# Shaping a nanobody against a Roseimaritima cyclotransferase

An arginine on a loop marks this site on gamma-L-glutamyl-butirosin B gamma-glutamyl cyclotransferase from Roseimaritima. It shares the surface with acidic side chains and nonpolar helical residues. The binder is a nanobody (VHH).

Target sequence: MNAEWFFVYGTLKCGQCREMCWPATPLQVQTGFVRGSLIDLVDYPGLLPGEDWVRGEIWQIAAPQVTETLRVLDAIEGYQVAGGSDNLYDRRRVEVYRAMEDRQPTVTAYTYWYVAPHPHSATLVPRSPQRDYLEWPTGETS

Starting design: DVQLVESGGGLVQPGGSLRLSCAASESISRMRMVAWYRQGPGEQRELVAVIFRSGYTKYADSVKGRFTISRDNAKNMVYLLMSNLRPEDTAVYYCNRNEKAPWGQGTQVTVSS

All structures and binding effects here are computed, and none is an experimental measurement. Numbering runs sequentially along each chain, not by an antibody scheme. Residues belong to the binder unless labelled as the target's. Each round modifies the template, meaning the best design so far.

## Round 1: R32K/K100R

Against the starting design, R32K/K100R wins on predicted affinity. In CDR1, K32 keeps the arginine's salt bridge to target E77 and its packing against target Y44 and L88. It gives up a hydrogen bond to target T11 but adds packing against target E77 and Y89.

In CDR3, K100 only grazes target V42 and W136, whereas R100 hydrogen-bonds to the backbone of the first and rests against the second. Either swap could supply the gain, and both enter the template.

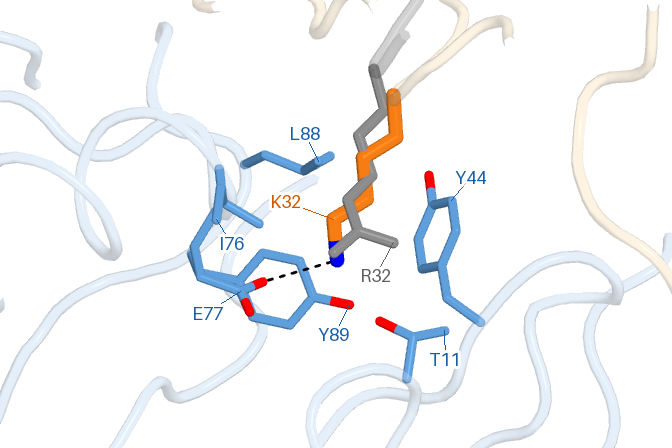
R32K beside target T11, Y44, E77, L88 and Y89, with the old side chain gray, the new one orange and target residues blue. Each close-up shows one of several predicted models, with close polar atoms joined by dashes; the discussion ignores those that don't recur across predictions.

## Round 2: K32R/M33F

In the K32R/M33F variant, modelled recognition of the target is poorer. R32 recovers the bond to target T11 but leaves target Y89. F33 lies against target R18, as methionine does, and also reaches target T11, while E99 loses touch with target C17. The two effects cannot be separated, and neither swap is kept.

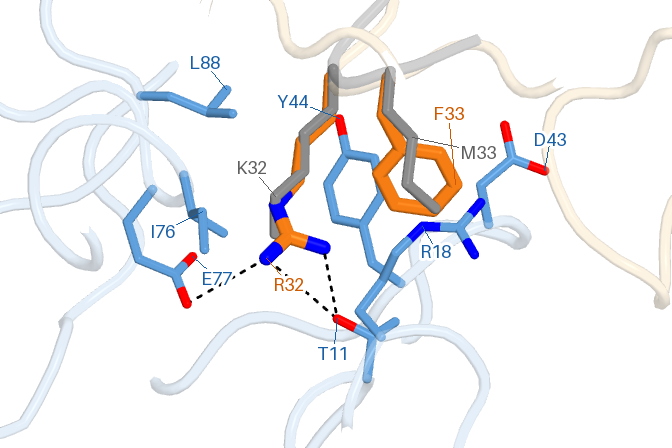
K32R/M33F with target T11, R18, Y44, E77 and L88.

## Round 3: K58F

K58F brings a gain in predicted affinity. Lysine and phenylalanine at this CDR2 position both meet the target's helical M20 and C21, although F52 now loses contact with that cysteine. An aromatic ring probably suits these sulfur-containing side chains better than a flexible, charged chain does. F58 joins the template.

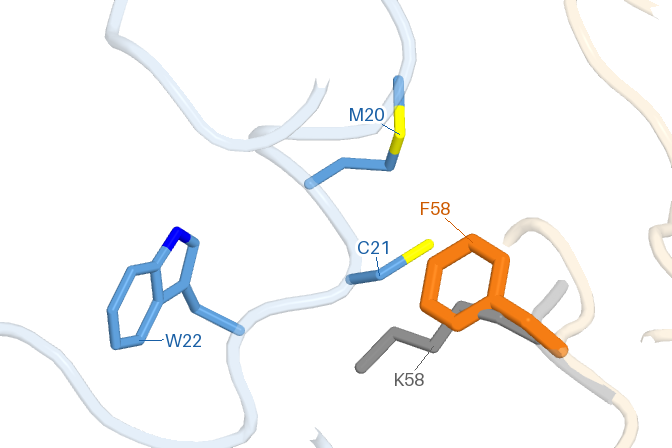
K58F with target M20, C21 and W22.

## Round 4: F58N

Against the template, F58N loses on predicted affinity. Asparagine retains target C21 but not target M20, and the return of F52 to that cysteine does not compensate. A small polar amide seems a poor substitute for a broad nonpolar face, so F58 stays.

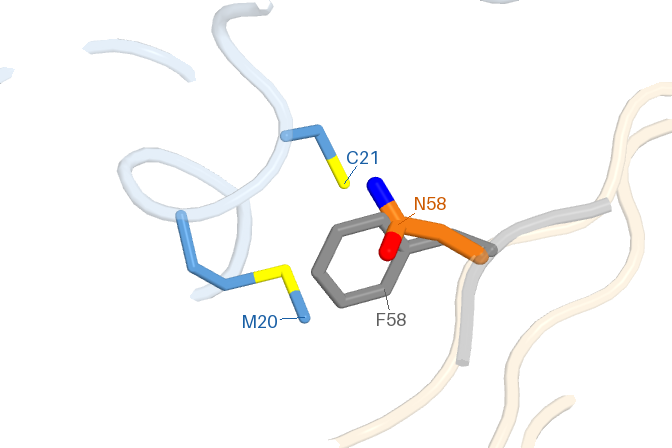
F58N with target M20 and C21.

## Round 5: F52D/Y56F

With F52D/Y56F, modelled recognition is far poorer. In the template's CDR2, F52 lies against target R18 and I76, while Y56 covers target V72, A75 and I76. The variant cannot be placed reliably, so its contacts are unknown. This round alone cannot distinguish replacing a ring with a charge from removing a hydroxyl, and both swaps are dropped.

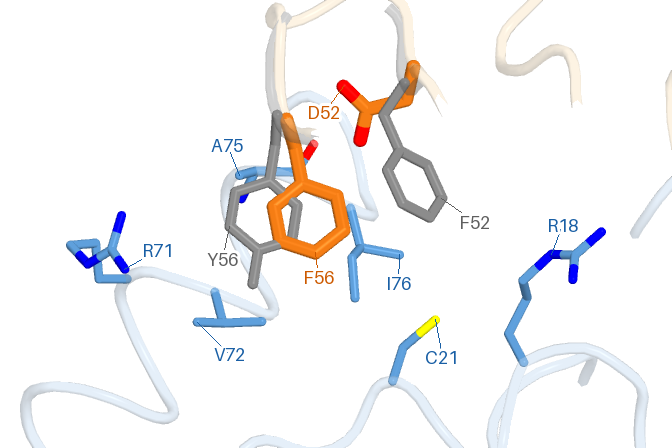
F52D/Y56F laid onto the template's pose, near target R18, V72, A75 and I76.

## Round 6: K32R/M33H

K32R/M33H gives a loss in predicted affinity. H33 adds a hydrogen bond to target R18, and F52, R97 and R100 also gain contacts, so the contacts do not readily explain the result. R32 again trades packing against target E77 and Y89 for the bond to target T11. The swap shared with round 2 hints that lysine fits better, without proving it. The template stands.

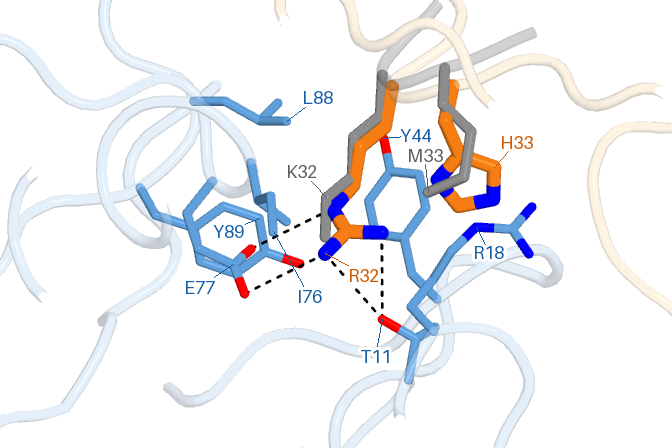
K32R/M33H with target T11, R18, Y44, E77 and Y89.

## Round 7: E99V

Against the template, E99V loses heavily on predicted affinity. E99 in CDR3 touches target C17 and, in the starting design, also forms a salt bridge with target R18. The valine variant has no dependable binding geometry. Removing negative charge near that arginine may matter, or the branched side chain may disturb the loop. E99 is retained.

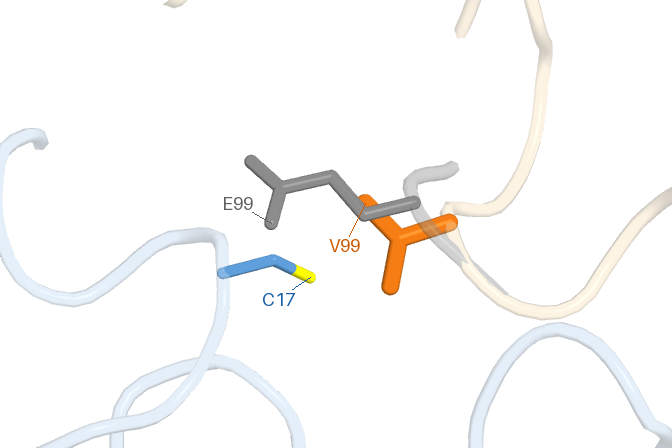
E99V laid onto the template's pose, beside target C17.

## Round 8: K32M

In the K32M variant, predicted recognition is poorer. Methionine preserves the packing against target Y44, E77, L88 and Y89 but cannot form the salt bridge. N98 also loses its bond to the backbone of target D43, and E99 its contact with target C17. Because the two side chains pack alike, the comparison suggests that the positive charge matters. K32 stays.

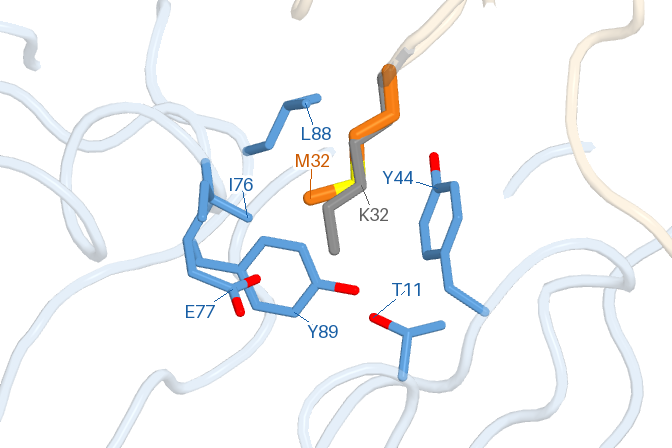
K32M with target Y44, E77, L88 and Y89.

## Round 9: F52R

F52R produces a large loss in predicted affinity, and no trustworthy placement emerges. The swap removes the ring that meets target I76 and R18 and could bring two positive charges together. Lost nonpolar packing would account for both this result and round 5. The template keeps F52.

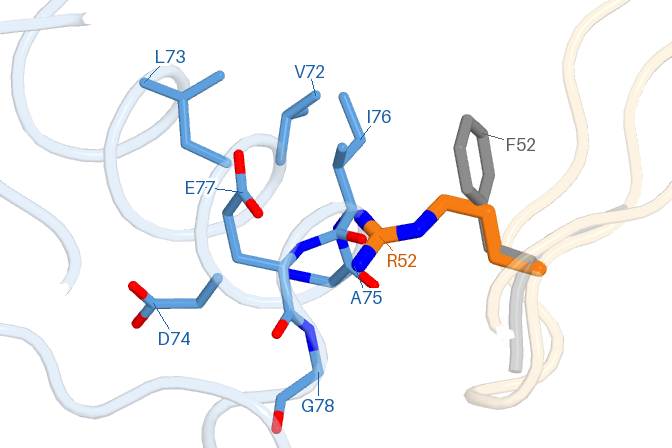
F52R laid onto the template's pose, near target V72, A75, I76 and E77.

## Round 10: M33D

Against the template, M33D wins by a wide margin on predicted affinity. Where methionine simply leans on target R18, aspartate forms a salt bridge with it. The backbone of R97 gains a hydrogen bond to the same arginine, and R100 reaches target P137.

Those two additions also appear in round 6, which points to the charge pair as the likely source of the gain. D33 enters the template.

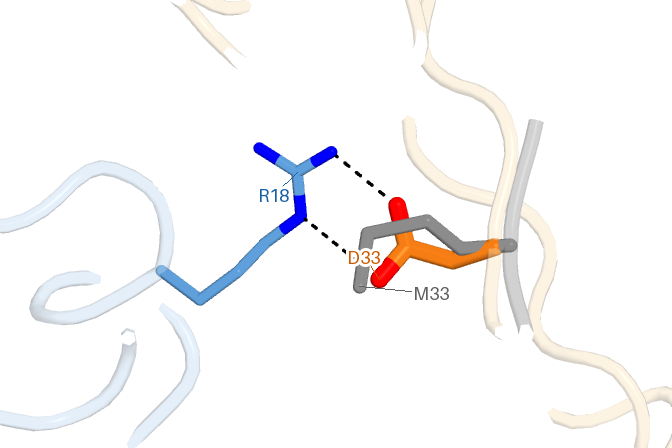
M33D with target R18.

## Round 11: S54A/F58L

With S54A/F58L, modelled recognition is far poorer. In CDR2, S54 sits against target A75 and hydrogen-bonds to its backbone, whereas alanine lacks the hydroxyl and scarcely reaches it. L58 holds target C21 but loses target M20. Both losses may contribute, despite new contacts from K32 and R53, and neither swap is kept.

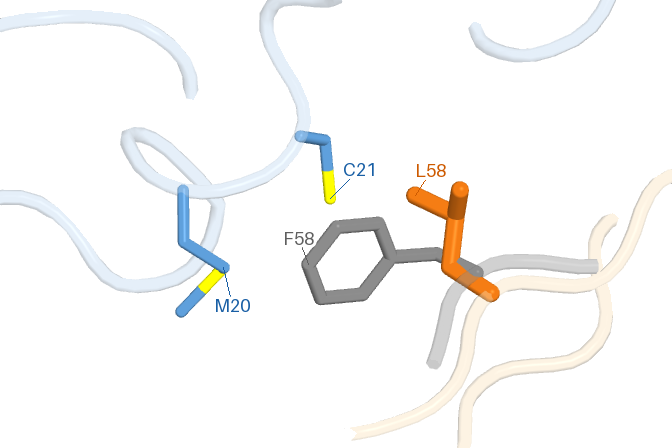
F58L with target M20 and C21.

## Round 12: D33Y

D33Y leads to a large loss in predicted affinity. Tyrosine still touches target R18, but the salt bridge disappears, along with that arginine's contacts to V50 and the R97 backbone. Together with round 10, this suggests that position 33 needs negative charge more than bulk. D33 stays.

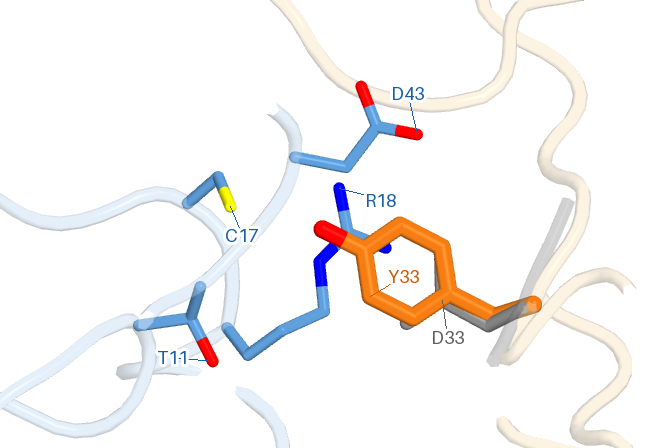
D33Y with target T11, C17, R18 and D43.

## Round 13: V50D/R97L

Against the template, V50D/R97L loses on computed affinity. D50 turns a packing contact with target R18 into another salt bridge. L97 keeps its backbone bond to that arginine and still touches target D43, but cannot pair with its charge. The new bridge may not repay the lost one, or a second carboxylate may be costly to bury. Both swaps are discarded.

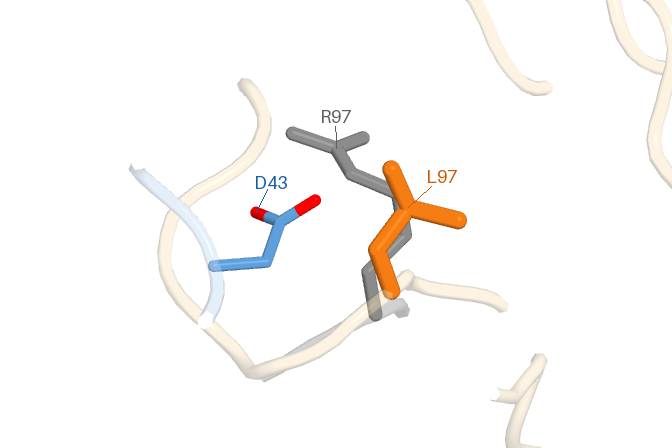
R97L with target D43.

## Round 14: F58N/N98D

In the F58N/N98D variant, predicted recognition is much poorer. N98 hydrogen-bonds to both the backbone and side chain of target D43. Aspartate loses these bonds and sets like charges close together, although R100 gains a salt bridge to target D40.

N58 touches both target M20 and C21 this time, but still lacks the ring. The drop exceeds that for F58N alone on an earlier template, suggesting an added cost from N98D. The template is unchanged.

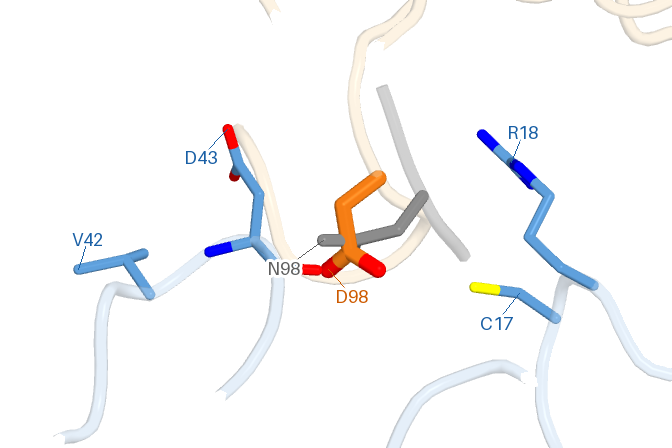
N98D with target C17, R18, V42 and D43.

## Round 15: A35G/F58I

A35G/F58I yields a large loss in predicted affinity. A35 only brushes target R18, and glycine makes no lasting contact. I58 keeps target C21 but misses target M20. Reduced nonpolar coverage and a more flexible backbone at position 35 are both plausible causes. Neither swap is carried forward.

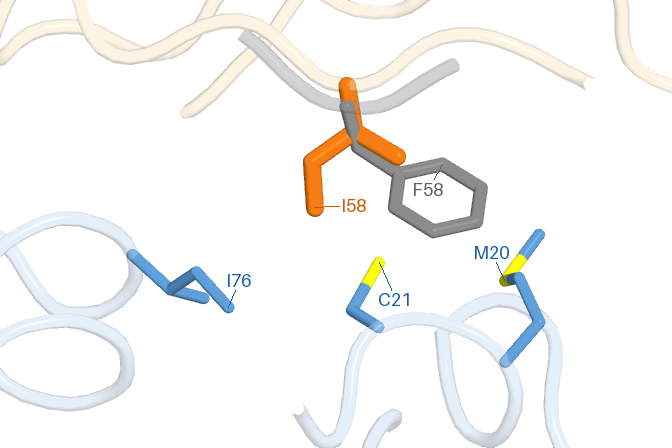
F58I with target M20, C21 and I76.

## Round 16: F52D

Against the template, F52D loses heavily on predicted affinity. As in round 5, the complex cannot be modelled with confidence, and here Y56F is absent. Although aspartate could in principle pair with target R18, it cannot replace a ring against target I76. Both charges fare badly at this position, which argues for nonpolar packing. F52 stays.

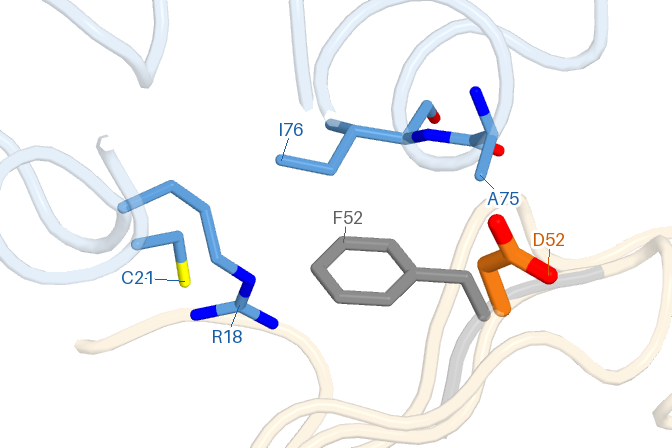
F52D with target R18, C21, A75 and I76.

## Round 17: F58L/N98R

With F58L/N98R, modelled recognition is far poorer. R98 bonds to the backbone of target V42 and still touches target D43, but loses both hydrogen bonds to that aspartate and forms no salt bridge with it. L58 again misses target M20, and V50, Y56 and R100 each shed a contact. The cost cannot be assigned to one swap, and both are dropped.

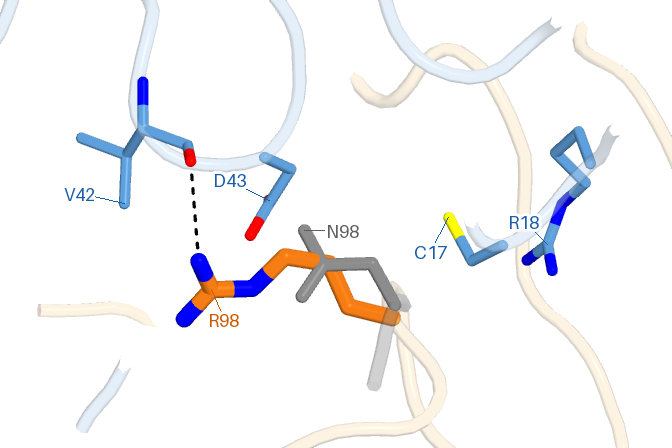
N98R with target C17, R18, V42 and D43.

## Round 18: S54M/F58L

S54M/F58L gives a large loss in predicted affinity. M54 extends to target G78 and Q80, abandoning the bond to target A75, while L58 retains only target C21. K32, V50 and Y56 also lose contacts. All three F58L variants fare badly, but each carries a second swap, so leucine's share remains uncertain. The template stands.

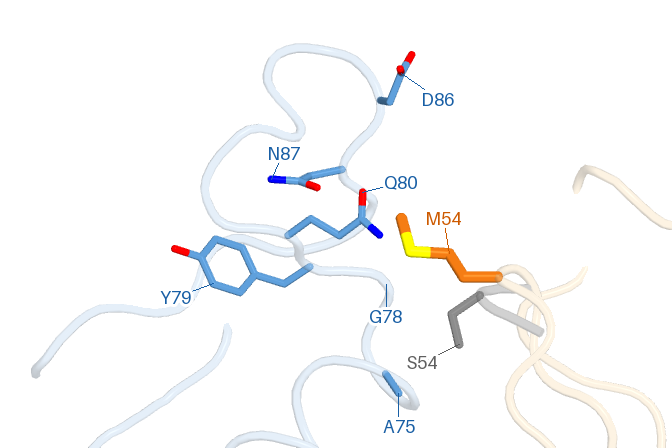
S54M with target A75, G78 and Q80.

## The resulting design

The best design overall is the template from round 10, R32K/M33D/K58F/K100R. Its predicted affinity is far better than that of the start, and its interface is modelled with confidence.

Final sequence: DVQLVESGGGLVQPGGSLRLSCAASESISRMKDVAWYRQGPGEQRELVAVIFRSGYTFYADSVKGRFTISRDNAKNMVYLLMSNLRPEDTAVYYCNRNERAPWGQGTQVTVSS

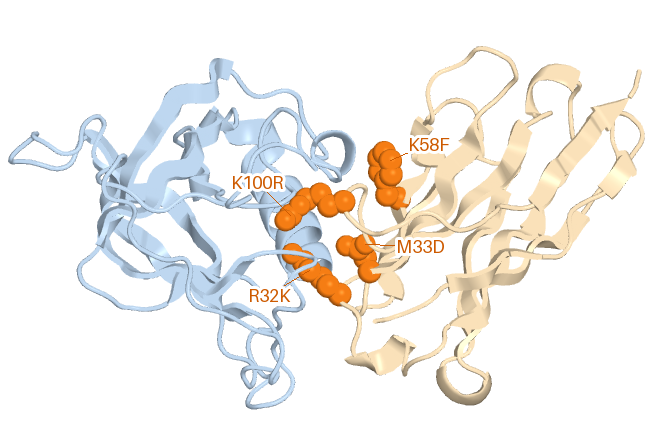
The final complex, with the target pale blue, the binder pale orange and side chains that differ from the start as orange spheres.

## What this target wants from a binder

The predictions favor well-placed charge pairs: aspartate at 33 for target R18, lysine at 32 for target E77 and, less certainly, arginine at 97 for target D43. They also favor phenylalanine at 52, against target R18 and I76, and at 58, against target M20 and C21. Glutamate at 99 is strongly preferred to valine.

Paired swaps give more tentative support to small hydrogen-bonding residues, S54 for the backbone of target A75 and N98 for target D43, and to R100 beside target W136 and P137. Y56 covers target V72, A75 and I76, though its contribution is never isolated.

The models argue against charge at 52, aromatic bulk at 33, a neutral residue at 32, an acid at 98 and loss of the ring at 58. Proximity to an opposite charge is not enough: positions 33 and 52 both touch target R18, yet aspartate greatly improves predicted binding at the first and greatly weakens it at the second.